# Fitting a nanobody to a DUF433 protein

The site on this DUF433 domain-containing protein from Phaeodactylibacter sp. mixes oily side chains with charges of both signs. A binder has to cover the nonpolar surface without stripping water from charges it cannot pair. All structures and binding outcomes here are computed estimates, still in need of experimental confirmation.

Target sequence: MVNTLDSRIVVDENITSGKARIADTRITVKAIAIRHELLGHSAEEIASDYGLSLADIYTALAYYYTYKGEIEASIKEEEVLVQKLKKEIPSKLK

Starting nanobody: QVQLQESGGGLVQPGGSLRLSCAASGSTSSIKSMGWYRQVPGKERELVATILGESLLLFADSARGRFTISRGNAKNTVYLQMNNLKPEDTAVYYCWSYSRGGGPYETWGQGTQVTVSS

Here is the predicted structure of the unmutated complex.
């Protein structure tokens, strides 16, 4: 039996409103992508905060890039709030 | 319009714990994020922790690893569990919410004092 990294990303219409998430959690790919891509947080930092493995974080990011159009549209709905929070969260890139 | 009511502040020794609660009322269906800021006299309010949507948890570096943020079952209550408190955590803690719609985008509670001293 071969388990692929794709099995770590699940979609279930009854959980997180059908948004893609890490299996066995309510942590969405969108949340991980916002933290990593827009807020500049490292994969290690994100994994630590959620109690996830680095493999989970990179699998979520790979999914994000594969389905980027759909997920970015969802992020754009929250962009004003995301930009506000970006100014208030310390960033290693500053 | 949203109203926020904090509770749970107080005096605690270094290394101790406190749990802050914030209950939202009014037009709560429009709320997109809830969280906590804090303010030391003479400084600007700073973000401590927030929840955006269902699972986007954000923490200030000073809070990461020591504080946790969660929602109550009804989603109109947010909790800040503060552990291993230090004197530099002494501040007024404000519940904060962000809404979209026809009213003010941000709402603030009245604040609750947290004092950490030996």
């Amino acid at each position: 039996m071969v388990n692929t990294l794709d099995s770590r990303i699940v979609v279930d219409e009854n959980i997180t409103s059908g948004k893609a998430r890490i299996a066995d959690t309510r942590i969405t790919v969108k949340a991980i992508a916002i933290r990593h891509e827009l807020l500049g947080h490292s994969a290690e930092e994100i994994a630590s905060d959620y109690g996830l493995s680095l493999a989970d974080i990179y699998t979520a990011l790979a999914y994000y890039y594969t389905y980027k159009g759909e997920i970015e549209a969802s992020i754009k709905e929250e962009e004003v709030l995301v930009q506000k929070l970006k100014k208030e969260i310390p960033s290693k890139l500053k | 319009q949203v109203q926020l009511q904090e509770s749970g502040g107080g005096l605690v020794q270094p290394g101790g714990s406190l749990r802050l609660s914030c209950a939202a009322s009014g037009s709560t269906s429009s709320i997109k994020s809830m969280g906590w800021y804090r303010q030391v006299p003479g400084k600007e309010r700073e973000l401590v922790a927030t929840i955006l949507g269902e699972s986007l948890l954000l923490f200030a570096d000073s809070a990461r690893g020591r504080f946790t943020i969660s929602r109550g079952n009804a989603k109109n209550t947010v909790y800040l569990q503060m552990n291993n408190l230090k004197p530099e955590d002494t501040a007024v803690y404000y519940c904060w919410s962000y809404s979209r719609g026809g009213g003010p985008y941000e709402t603030w509670g009245q604040g609750t004092q947290v004092t950490v001293s030996s």

Numbering is sequential along each chain, rather than by an antibody scheme. In the starting model, the binder's CDR2 lay across the target's A31, I34, R35, Y50 and L85, while CDR3 met the helix carrying E77, L81 and K84.

## Variant 1: S33E and E106F

Following S33E and E106F, the complex was predicted to be less stable than with the starting design. In the binder's CDR1, S33 had grazed the target's L81, and in CDR3, E106 had formed a salt bridge with its K84. The edits put a charge near a leucine and removed a lysine's partner. Either could be costly, but the variant gave no reliable pose to examine.

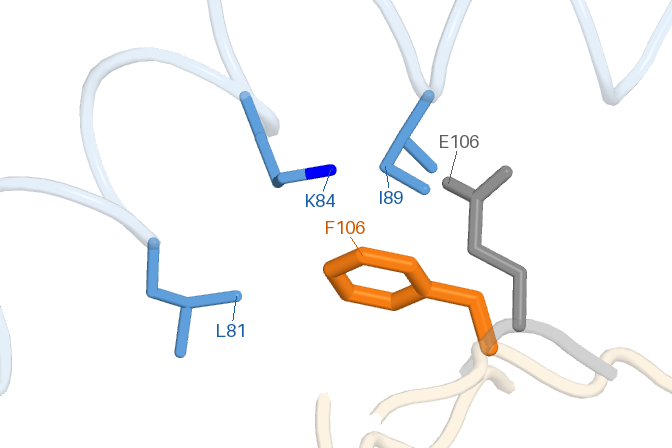
E106F near target L81, K84 and I89, with the old side chain gray, the new one orange and target residues blue. Throughout, dashed lines are the polar contacts of just the one model drawn; the text follows the consensus of the predictions, so the two can differ.

## Variant 2: L58K and Y98N

With L58K and Y98N, the binder was expected to bind less tightly. Its CDR2 residue L58 had rested against target R35, L39, L85 and I89, a largely oily setting ill suited to lysine. Its CDR3 residue Y98 had covered target L81, for which asparagine offers little nonpolar surface. The new placement was uncertain, and the two effects could not be separated.

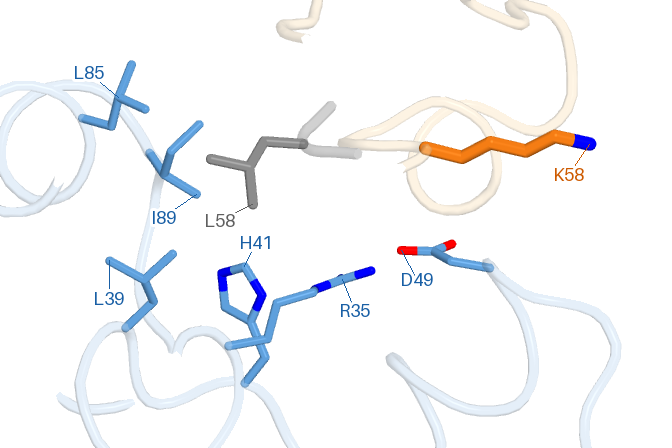
L58K, laid onto the earlier design's pose, near target R35, L39, L85 and I89.

## Variant 3: L52V and Y98I

After L52V and Y98I, the modelled binder held the target more loosely. Both L52, in CDR2, and Y98 had leaned on the target's L81. The replacements were hydrophobic but smaller and branched close to the backbone, so they may have fallen short of it. No dependable pose confirmed this.

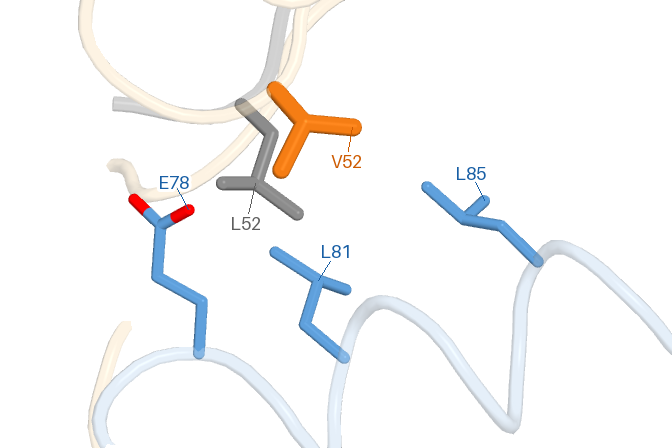
L52V beside target E78, L81 and L85.

## Variant 4: Y98L

The binder was changed by Y98L alone, and the predicted result was impaired binding. Its position on the target became unclear. Since leucine is also hydrophobic, the result suggests that target L81 was better served by the reach or broad, flat face of the tyrosine ring. The starting design remained the best so far.

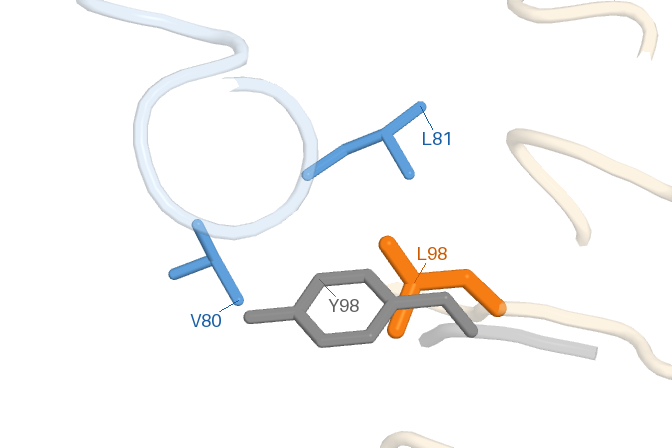
Y98L next to target V80 and L81.

## Variant 5: G53D

The binder bearing G53D outperformed the starting design in the prediction. This CDR2 glycine had made no steady contact, whereas aspartate formed salt bridges with the target's K19 and K30. It also came near the like-charged target E78, but the attraction apparently outweighed that repulsion. G53D was carried forward.

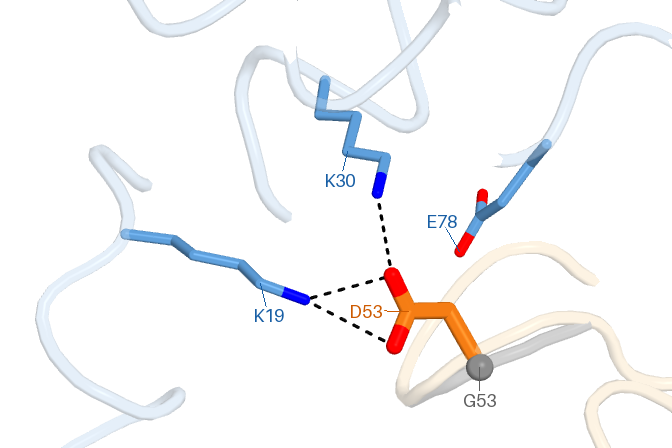
G53D among target K19, K30 and E78.

## Variant 6: K32N and G102R

Following K32N and G102R, the computed complex was about as stable as with the best design so far. In CDR1, K32 had only brushed target L81, and asparagine likewise brushed E78 and L81. Position 102, in CDR3, had no steady contact as either glycine or arginine. Little changed at the interface, and neither edit was kept.

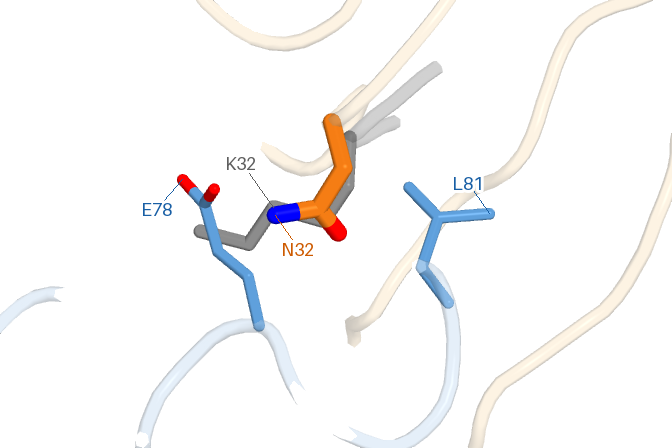
K32N near target E78 and L81.

## Variant 7: L56D and R100I

With L56D and R100I, the binder was predicted to bind less tightly, and it could not be placed with confidence. In CDR2, L56 had nestled against target A31, I34 and R35, where burying an aspartate would probably be expensive despite the nearby arginine. In CDR3, R100 had hydrogen-bonded to the backbone of target E77, which an isoleucine side chain cannot do. Neither edit was tested alone.

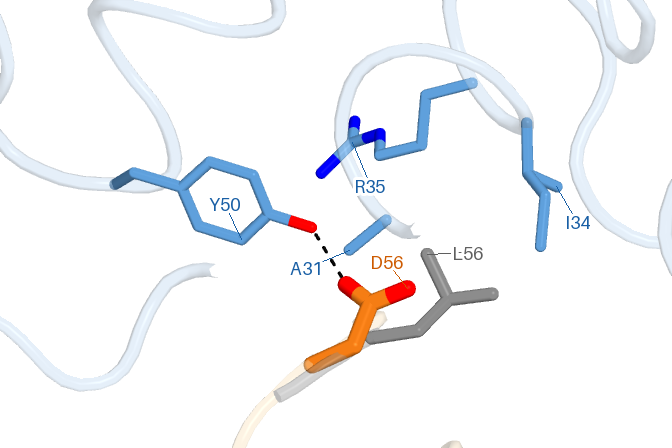
L56D beside target A31, I34, R35 and Y50.

## Variant 8: L58K and Y98L

After L58K and Y98L, the binder was expected to hold on more loosely than the best design so far. The edits replaced the leucine lying against target L85 and I89 and the ring covering target L81, and no clear pose emerged. Y98L had already been unfavorable alone, so this variant said little about the lysine.

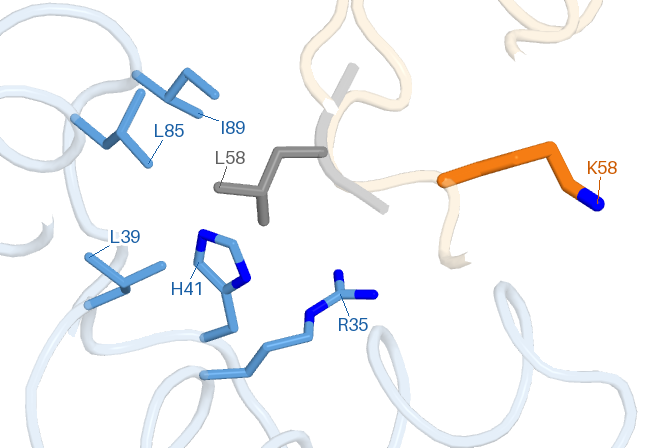
L58K, overlaid on the earlier design's pose, with target R35, L39, L85 and I89.

## Variant 9: L52V and S55T

The binder was changed by L52V and S55T, and its modelled binding suffered. L52 had contacted target L81. S55, also in CDR2, had touched target I27 and hydrogen-bonded to T28, while its backbone bonded to target Y50. Threonine keeps a hydroxyl but adds a methyl group, and valine shortens the reach toward L81. With the pose unresolved, the cause remained open.

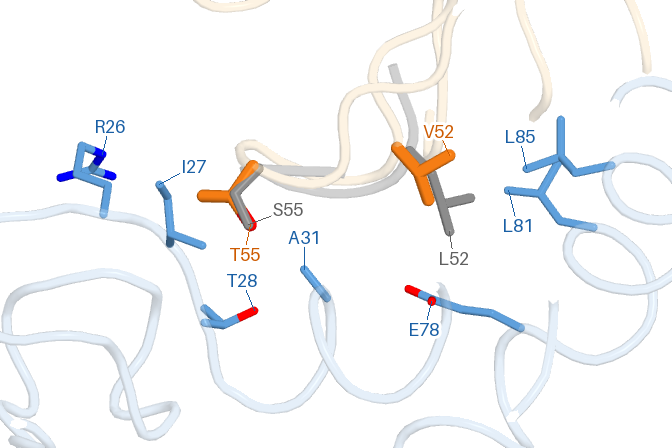
S55T and L52V with target I27, T28, A31, L81 and L85.

## Variant 10: F59D and Y98H

The binder bearing F59D and Y98H was predicted to underperform the best design so far by a wide margin, and it had no trustworthy pose. Histidine offered target L81 a smaller, more polar ring than tyrosine. F59, in CDR2, had scarcely touched target I89, so any cost of aspartate there may have come through the binder's own structure.

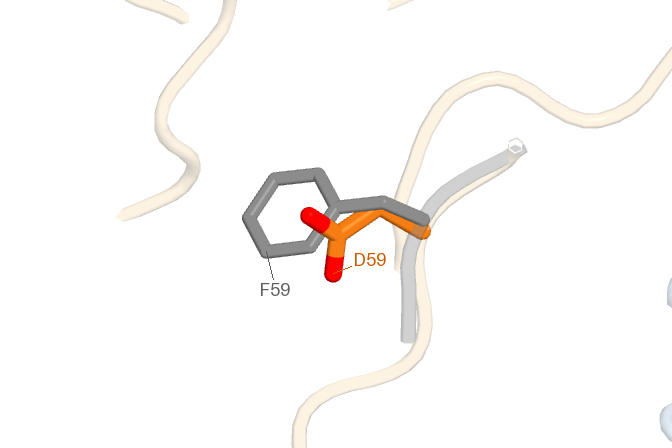
F59D, laid onto the earlier design's pose, with no target residue close enough to be drawn.

## Variant 11: L56I

Following L56I, the predicted stability of the complex was about the same. Isoleucine sat against target A31, I34 and R35 just as leucine had, suggesting that this patch accepts either shape. Nearby, binder D53 lost its salt bridge to K19 and binder S55 its hydrogen bonding to T28, with no evident net cost. The edit was not adopted from this variant.

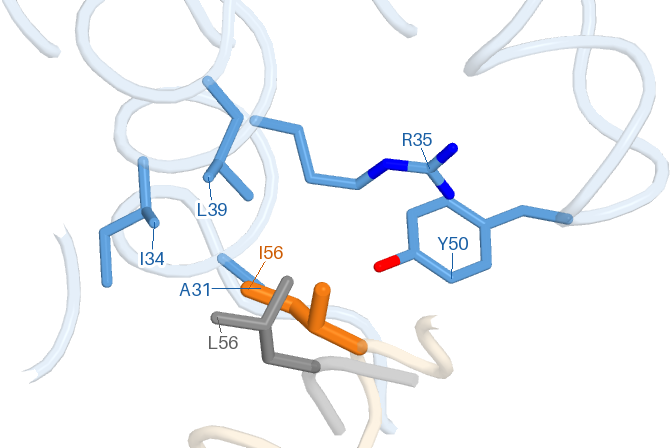
L56I against target A31, I34 and R35.

## Variant 12: L56I and R100L

With L56I and R100L together, the binder was predicted to bind far more tightly than the best design so far. I56 behaved as in variant 11, with the same polar contacts lost nearby. L100 traded arginine's hydrogen bond to the backbone of target E77 for packing against that residue, and binder L52 gained contact with target L85.

Because L56I alone had been neutral, the gain pointed to R100L, at least alongside I56. Even a glutamate has a nonpolar stem, and leucine may have covered it without the cost of immobilizing and dehydrating an arginine. Both edits were carried forward.

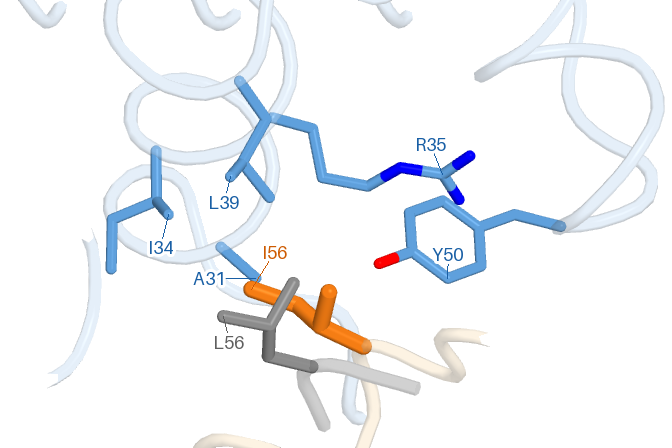
L56I with target A31, I34, R35, L39 and Y50.

## Variant 13: L52V and L58I

After L52V and L58I, the computed hold on the target was far looser. Binder L52 had bridged target L81 and L85, and binder L58 had met L85 and I89. Both edits moved a branch closer to the backbone, which may have spoiled the fit along this hydrophobic strip, although the pose was too uncertain to tell.

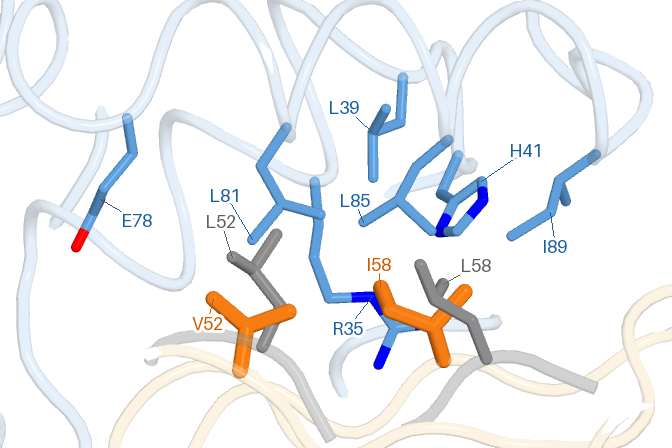
L58I and L52V along target L81, L85 and I89.

## Variant 14: L52I and Y98T

The binder was changed by L52I and Y98T, and a large impairment of binding was predicted. Isoleucine reshaped the side chain that had spanned target L81 and L85, while threonine removed the ring from L81. No convincing pose was found. The result fitted the earlier replacements of Y98, so it could not establish a cost for L52I itself.

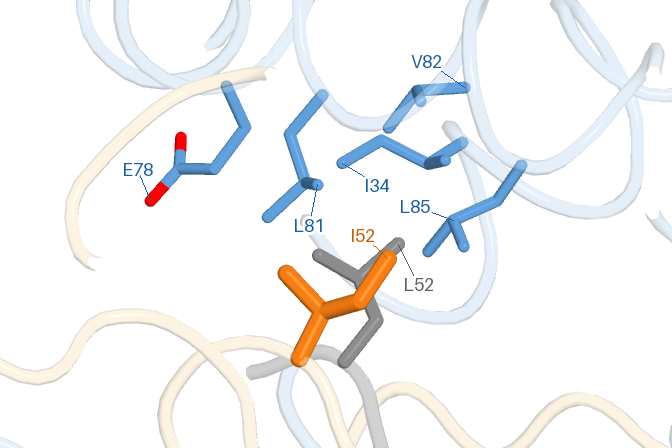
L52I near target I34, L81, V82 and L85.

## Variant 15: E106D

The binder bearing E106D fell far short of the best design so far in predicted binding. Yet aspartate, like glutamate, formed a salt bridge with target K84, so the contacts did not explain the drop. The side chain is one methylene shorter and may have made the same pairing with poorer geometry.

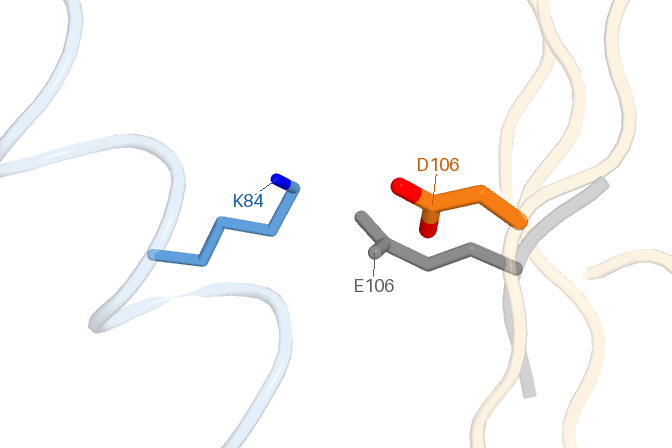
E106D facing target K84.

## Variant 16: D53Y and E54M

Following D53Y and E54M, the modelled complex was far less stable, with no well-defined arrangement. In CDR2, D53 had paired with target K30 and E54 with target R26. Neutral side chains can form neither salt bridge, and tyrosine also adds considerable bulk. The share due to each edit was unknown.

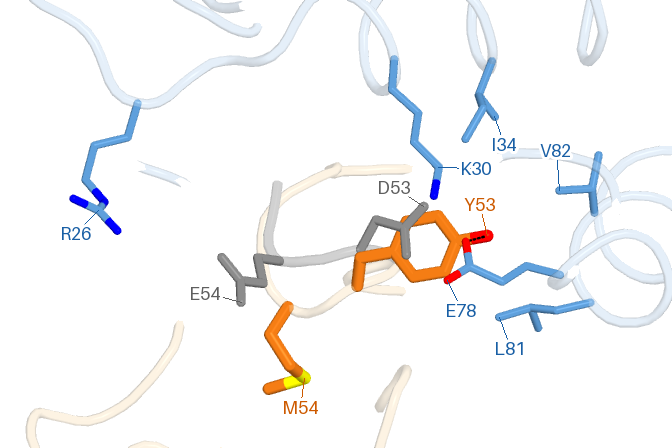
D53Y and E54M near target R26, K30 and E78.

## Variant 17: S55I and G102R

With S55I and G102R, the binder was expected to bind more tightly than the best design so far. By this stage, S55 had retained only its backbone hydrogen bond to target Y50. Isoleucine kept that bond and added nonpolar contact with target I27 and A31, although binder E54 lost its salt bridge to R26. R102 again had no steady contact, making I55 the likelier source of the gain, though it was never tested alone. Both edits were kept.

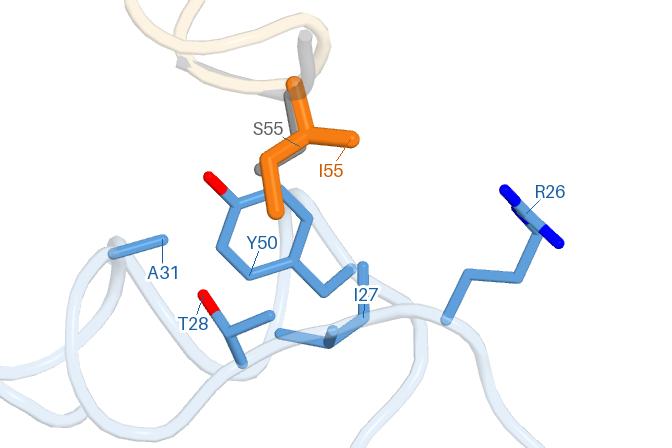
S55I beside target I27, A31 and Y50.

## The resulting design

The best design overall was variant 17, carrying G53D, S55I, L56I, R100L and G102R. Its predicted binding was far better than the starting nanobody's, and its modelled interface was moderately confident.

Final sequence: QVQLQESGGGLVQPGGSLRLSCAASGSTSSIKSMGWYRQVPGKERELVATILDEIILLFADSARGRFTISRGNAKNTVYLQMNNLKPEDTAVYYCWSYSLGRGPYETWGQGTQVTVSS

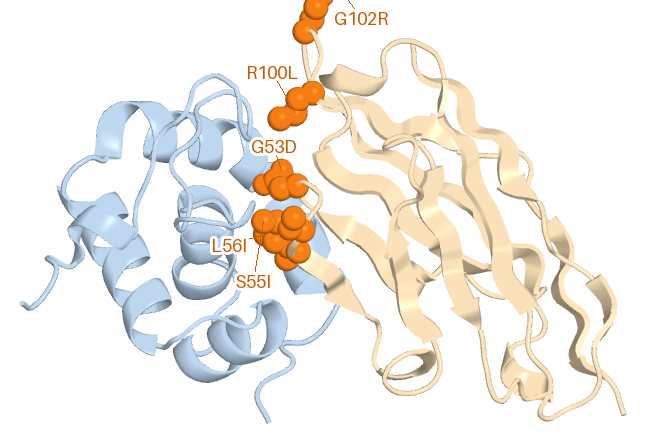
The whole final complex, with the target pale blue, the binder pale orange and the side chains that differ from the start as orange spheres.

## What this target wants

The predictions favor close nonpolar coverage of the target's L81, L85 and I89, supplied here by binder L47, L52, L58, W96 and Y98. The evidence is most direct for tyrosine at 98, while the leucines at 52 and 58 were only replaced alongside other edits. They also favor leucine at binder position 100 against target E77, leucine or isoleucine at 56 against A31, I34 and R35, and probably isoleucine at 55 against I27 and A31.

Around these patches, the predictions favor acidic partners for the target's lysines: aspartate at binder position 53 for K30, and glutamate specifically at 106 for K84. The salt bridges to target K19 and R26 appeared dispensable.

The changes they suggest avoiding are replacing the ring at 98, shortening the acid at 106 and, less certainly, putting charges into the oily patches or branching close to the backbone at 52 and 58.